User: Here is the target, a bacterial acyl carrier protein: MSLATRSDVEGAVINVANDMVAGWDIELPNGINAETRLMEDLSFESIDVVQFAVAIEQAVDRKGLPFEKLFMKDGEYVDDVELREVSEFLCRELGVH

And here is the starting binder, a nanobody: QVQLVESGGGLVQAGGSLRLSCAASGFPNNDYLMRWYRQAPGKEREWVAAIITANGDTYYADSVKGRFTISRDNAKNTVYLQMNSLKPEDTAVYYCNVFGFLRGGGIGEYWGQGTQVTVSA

Predicted structure:
Amino acid sequence: MSLATRSDVEGAVINVANDMVAGWDIELPNGINAETRLMEDLSFESIDVVQFAVAIEQAVDRKGLPFEKLFMKDGEYVDDVELREVSEFLCRELGVH
Amino acid sequence: QVQLVESGGGLVQAGGSLRLSCAASGFPNNDYLMRWYRQAPGKEREWVAAIITANGDTYYADSVKGRFTISRDNAKNTVYLQMNSLKPEDTAVYYCNVFGFLRGGGIGEYWGQGTQVTVSA
Repeated sequence: MSLATRSDVEGAVINVANDMVAGWDIELPNGINAETRLMEDLSFESIDVVQFAVAIEQAVDRKGLPFEKLFMKDGEYVDDVELREVSEFLCRELGVH
Repeated sequence: QVQLVESGGGLVQAGGSLRLSCAASGFPNNDYLMRWYRQAPGKEREWVAAIITANGDTYYADSVKGRFTISRDNAKNTVYLQMNSLKPEDTAVYYCNVFGFLRGGGIGEYWGQGTQVTVSA
């Protein structure tokens, strides 16, 4: 499926997150959804963030994404992001509206 | 604080080789993504290659596969781009980029100042 809609992009992001944490010893009582946070909910460590970024690029078939924009708000780096924020970042970079 | 020191650019004839280096500091471990980009005159900056320094996994743009090799020396926190079989269309300013966690927390992305590579016919 091409990434033609915002819903397609969000689904791809959620799929990457699900694939990445498959088999991890973490509790996700509501599953993984757009409000799921990388650090707080998925317990990502530094290597996991890097691997997630690469997996996202592979899923959307686009390398060299400016991940700086995802993790920066109002000129400051943030501690965490929701999958919705990842999806919104991707929609902007890919031109999906 | 993250610092990037690039070197290795220059002028070379088509078919020749160059090796670019990018030394990074300011990360708490080797859990970062090192990338090379390039920007030719009048064109958008484009991604060339990447390496996950912790495990050595590498990735390449189709235009450079088989000719360029990205590698690492974790003891020196340095990533290399070996560029072989250079073509005039490889002429560009090459930029080092690093993405990962900063000392003291947070996630960051940093750019080098670039190094010129010129490939003459």

Where do they meet?

Model: The target offers a hydrophobic helical surface, including Ile47, Val49, Val50, Val54, Phe67 and Phe71, along with polar Ser46, acidic Glu57 and Glu68, and a loop from Lys63 to Pro66. The nanobody engages it with all three CDR loops and two framework residues. Numbering runs sequentially along each chain, without an antibody scheme. Every structure and outcome here is computed, and nothing is measured.

User: Take the starting nanobody as the baseline. Does R35Y leave it binding better or worse?

Model: Far worse, by prediction. Arg35 in CDR1 forms a salt bridge with target Glu57 and hydrogen-bonds to the backbone of target Leu65. Tyrosine lacks the charge for that bridge, and the variant has no reliable modelled placement.

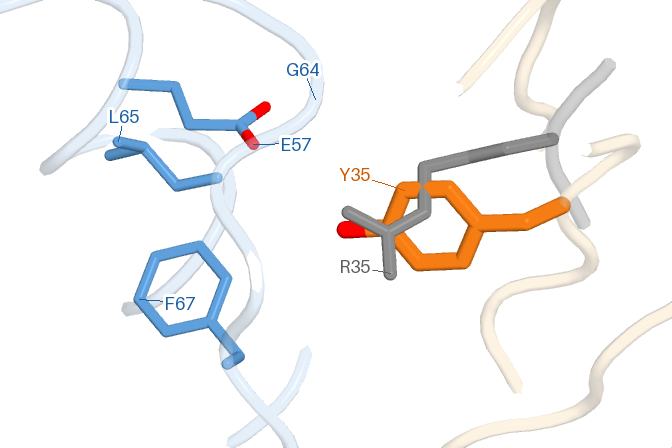
R35Y near target Glu57, Leu65 and Phe67, with the old side chain gray, the new one orange and target residues blue. Only one of the repeated predictions is pictured each time, with dashes for its possible hydrogen bonds; the discussion ignores those that don't recur across predictions.

User: What happens to affinity with G106R?

Model: Predicted affinity rises. Gly106 in CDR3 has no consistent contact, whereas arginine rests against target Tyr77, a ring that suits its long, flat-tipped side chain. Binder Glu109 also gains a backbone hydrogen bond to target Glu68, so both changes may contribute. G106R joins the baseline.

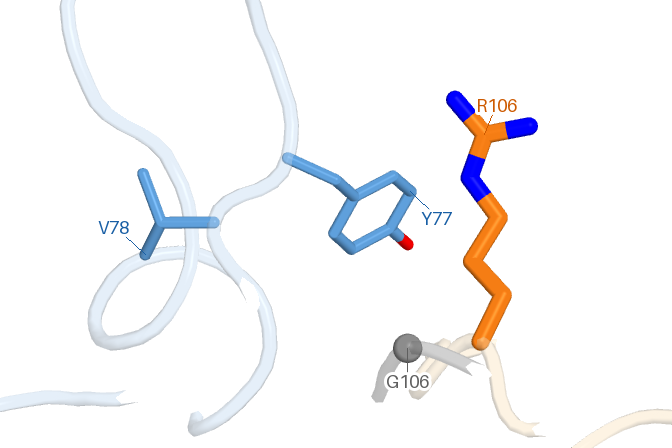
G106R beside target Tyr77 and Val78.

User: True or false: E109D would favor binding.

Model: False; it is predicted to disfavor binding. Glu109 in CDR3 makes two backbone-involving hydrogen bonds with target Glu68, despite their like charges. The shorter aspartate keeps the contact and the nearby like charge but loses both bonds. Binder Arg35 also loses its salt bridge to target Glu57.

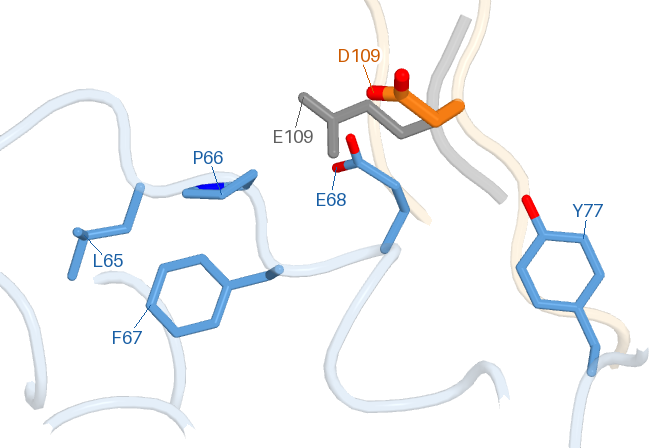
E109D near target Phe67, Glu68 and Tyr77.

User: How should D31P rank against the baseline?

Model: Far below it in predicted binding. Asp31 in CDR1 hydrogen-bonds to target Ser46 and touches target Ile47. Proline's side chain cannot make that bond and restricts the backbone, which may be why no dependable complex emerges.

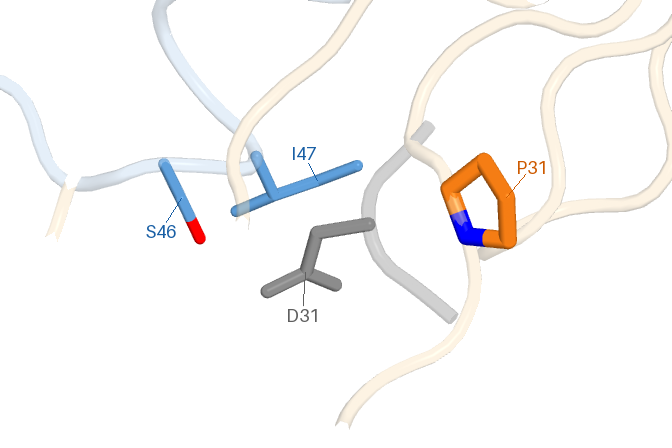
D31P laid onto the earlier pose, beside target Ser46 and Ile47.

User: Does E109N damage the interface?

Model: Yes, predicted binding suffers badly, and the binder's placement becomes uncertain. Asparagine removes the like charge beside target Glu68, but it is as short as aspartate. Together, the two swaps suggest that glutamate's reach matters more than relieving the repulsion.

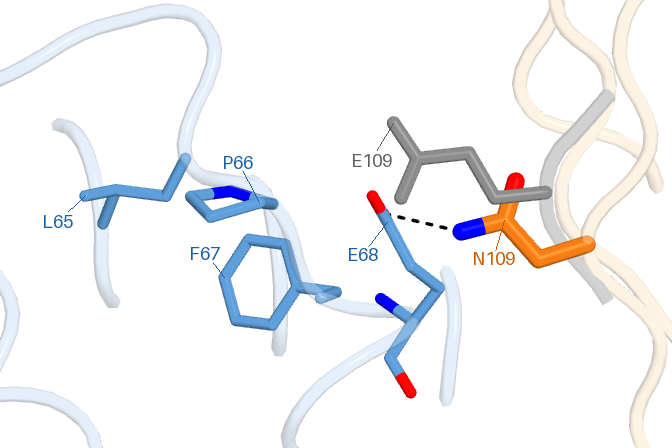
E109N near target Leu65, Pro66, Phe67 and Glu68.

User: Should we expect F99I to improve the binder?

Model: No, expect a steep decline. Phe99 in CDR3 nestles against target Val49 and Phe67, while the isoleucine variant finds no convincing pose. Isoleucine is hydrophobic too, but probably cannot fill the space of a broad aromatic ring.

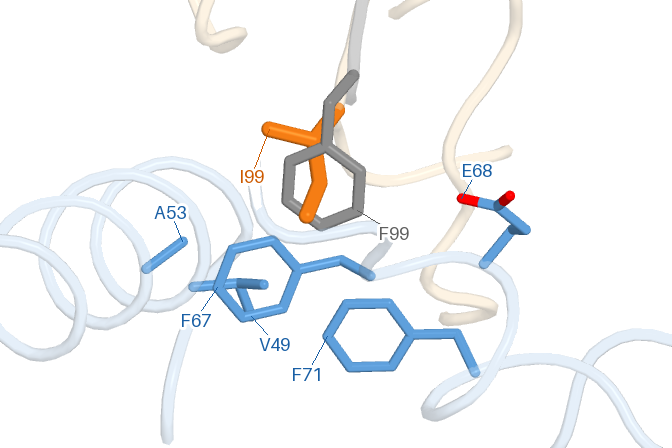
F99I among target Val49, Ala53, Phe67 and Phe71.

User: Is binding better or worse with G108K?

Model: Worse, as modelled. Gly108 in CDR3 only grazes target Glu68 and Tyr77. Lysine forms a salt bridge with the first and leans on the second, so the contacts don't explain the decline. The loop may need glycine's flexibility.

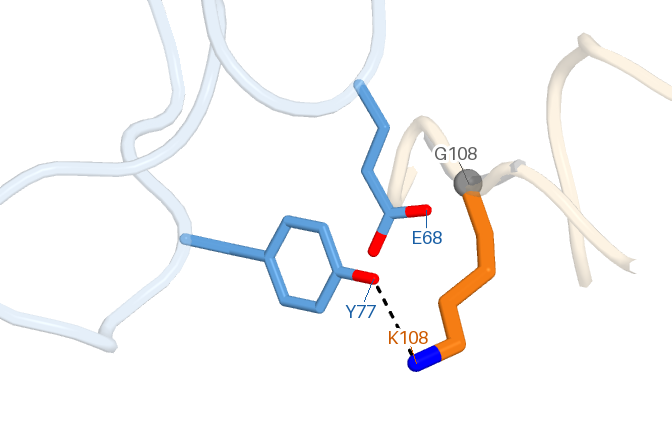
G108K beside target Glu68 and Tyr77.

User: What does I107L do to affinity?

Model: Predicted affinity falls sharply. Ile107 in CDR3 lies against target Phe71 and Tyr77, whereas leucine touches target Val49 and Phe71. Binder Glu109 also loses its backbone hydrogen bond to target Glu68. The different branching may unsettle the loop, though these shifts hardly account for so large a drop.

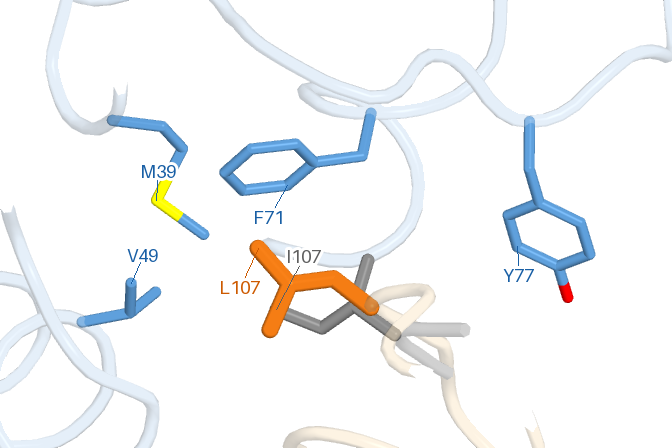
I107L among target Met39, Val49, Phe71 and Tyr77.

User: True or false: D31L would help binding.

Model: False; predicted binding is far weaker, with no trustworthy pose. Leucine might seem to suit target Ile47, but like proline it cannot replace Asp31's hydrogen bond to target Ser46. That shared loss suggests the polar contact matters.

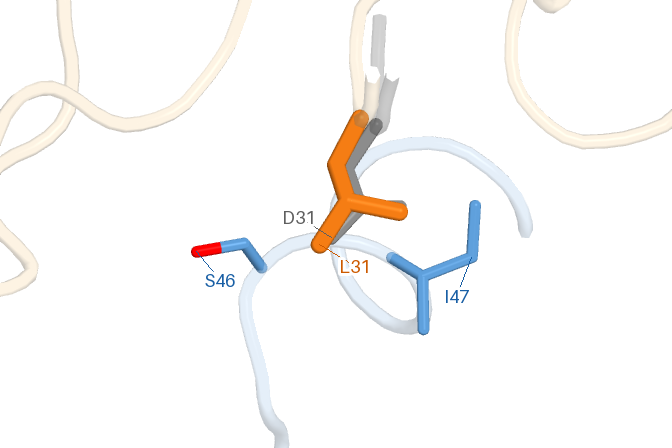
D31L beside target Ser46 and Ile47.

User: Where does R35L rank?

Model: Far below the baseline in the predictions. Arg35's links to target Glu57 and Leu65 vanish, and the nanobody docks differently, with leucine against target Ile47. A nonpolar side chain apparently cannot hold the original arrangement.

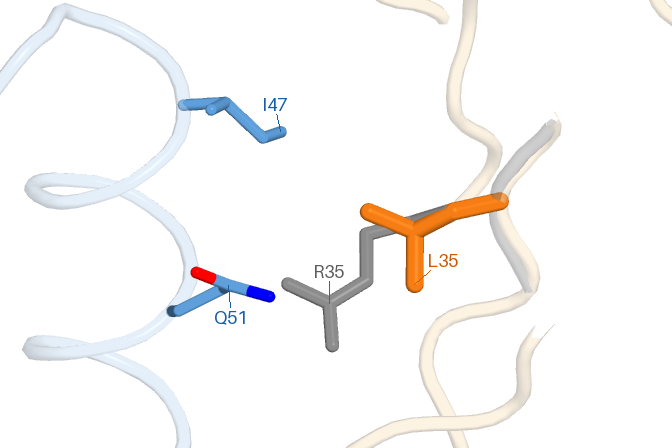
R35L near target Ile47 and Gln51, with the old binder laid onto the new pose.

User: Does R35Q harm the interface?

Model: Yes, binding is expected to suffer severely, and no clear docking emerges. Glutamine can donate hydrogen bonds, but it is shorter than arginine and offers target Glu57 no charge. Polarity alone seems insufficient.

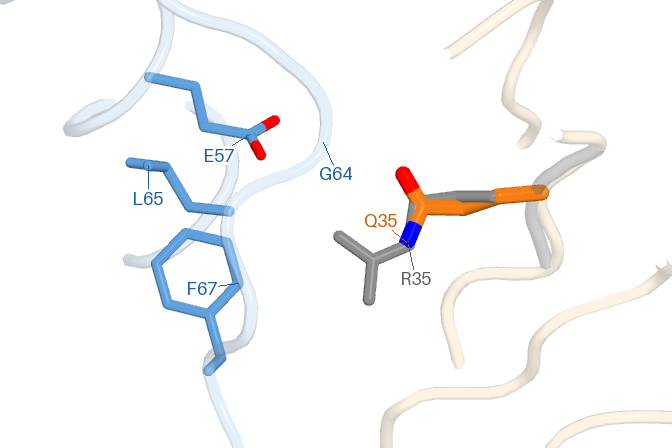
R35Q laid onto the earlier pose, near target Glu57 and Leu65.

User: Should we expect a gain from R35F?

Model: No, expect a large decline, without a settled pose. Phenylalanine supplies bulk, but neither the salt bridge to target Glu57 nor the hydrogen bond to target Leu65. As with tyrosine, a ring appears to be no substitute.

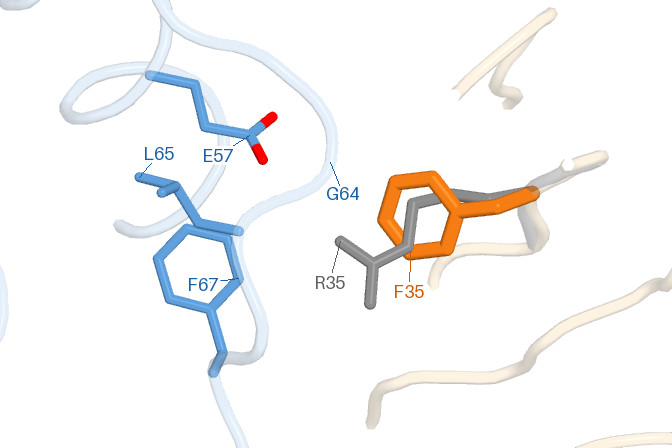
R35F laid onto the earlier pose, near target Glu57, Leu65 and Phe67.

User: Does R35S leave binding better or worse?

Model: Much worse, by prediction, and the binding geometry is unresolved. Serine is neutral and probably too short to reach either of arginine's partners, target Glu57 and the Leu65 backbone.

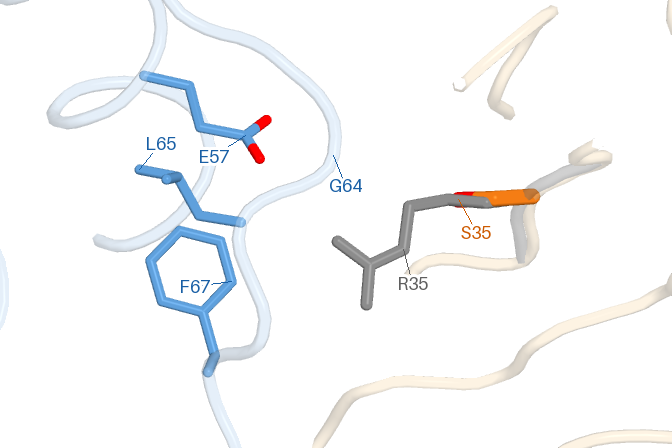
R35S laid onto the earlier pose, near target Glu57 and Leu65.

User: What happens to affinity with Y59S?

Model: Predicted affinity holds about steady. Tyr59 in CDR2 touches target Val54, and serine makes no lasting contact. Binder Leu33 and Ile52 also cover that valine, perhaps making the ring dispensable. The baseline keeps tyrosine.

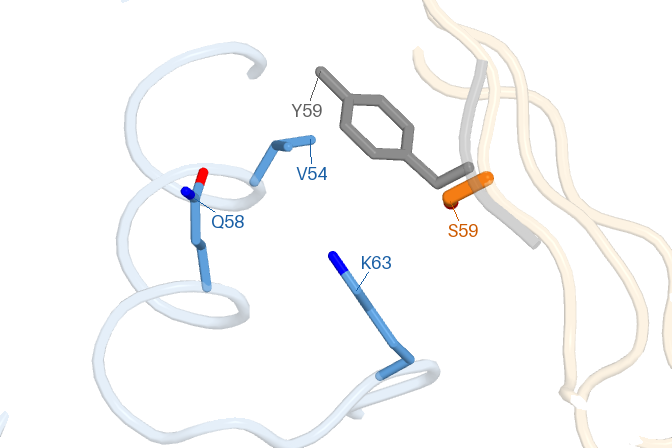
Y59S near target Val54, Gln58 and Lys63.

User: True or false: F99H would favor binding.

Model: False; it strongly disfavors predicted binding. The contacts with target Val49 and Phe67 disappear and the pose changes, leaving His99 against target Met20, with a backbone hydrogen bond to target Gln51. Alongside F99I, this suggests the position needs a ring that is both large and nonpolar.

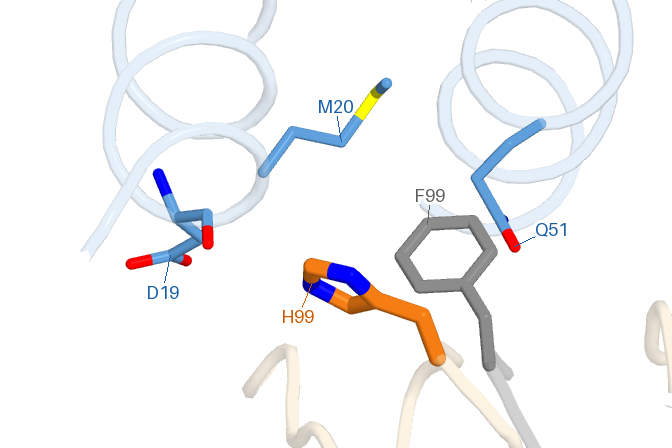
F99H near target Asp19, Met20 and Gln51, with the old binder laid onto the new pose.

User: How does Y32L rank against the baseline?

Model: Above it in predicted binding. Tyrosine and leucine at this CDR1 position both merely brush target Val50, so the contacts don't explain the gain. An effect on loop shape is possible. Y32L joins G106R in the baseline.

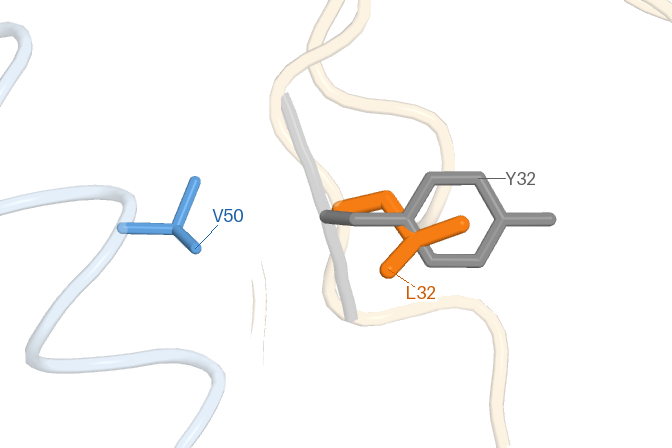
Y32L beside target Val50.

User: On this baseline, does R35S damage the interface?

Model: Yes, predicted binding suffers heavily, again without a credible pose. Arg35 still links to target Glu57 and Leu65 in this baseline, and Y32L evidently cannot compensate for its removal.

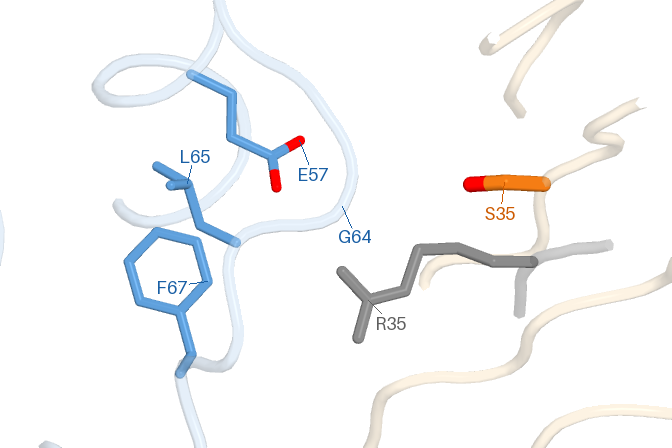
R35S near target Glu57, Gly64, Leu65 and Phe67.

User: Which design is best overall?

Model: The Y32L/G106R nanobody, which has a confidently modelled interface and far better predicted binding than the start: QVQLVESGGGLVQAGGSLRLSCAASGFPNNDLLMRWYRQAPGKEREWVAAIITANGDTYYADSVKGRFTISRDNAKNTVYLQMNSLKPEDTAVYYCNVFGFLRGGRIGEYWGQGTQVTVSA

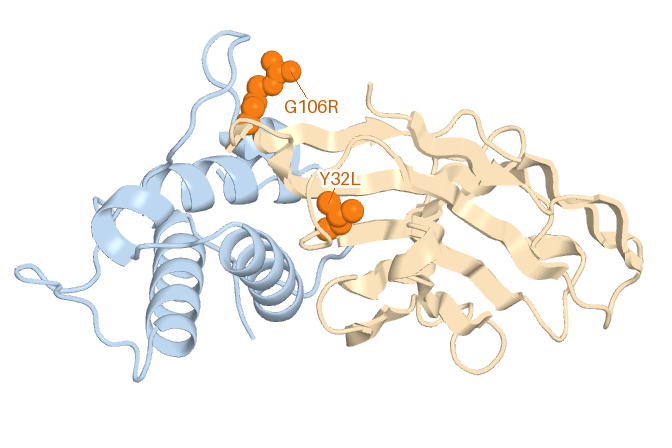
The final complex, with the target pale blue, the binder pale orange and the Y32L/G106R side chains as orange spheres.

User: So what does this target want from a binder?

Model: The predictions favor a hydrophobic center held by precise polar contacts. Binder Arg35 provides reach and positive charge toward target Glu57, plus a hydrogen bond to the Leu65 backbone. Aromatic, aliphatic and neutral polar replacements all fare far worse. Binder Asp31 supplies a hydrogen bond to target Ser46 that proline and leucine cannot.

In CDR3, they favor Phe99's large nonpolar ring against target Val49, Phe67 and Phe71, with isoleucine rather than leucine at binder position 107. Binder Arg106 adds contact with target Tyr77, and binder Glu109 beats shorter side chains beside target Glu68. In CDR1, leucine is preferred to tyrosine at position 32, for unclear reasons.

Binder Leu33, Tyr37, Trp47, Ile52, Ala54 and Phe101 also line the interface but are untested, while Tyr59 tolerates serine. The predictions argue against removing the polar anchors, reshaping the hydrophobic center, or replacing binder Gly108 with lysine, even though that adds a salt bridge.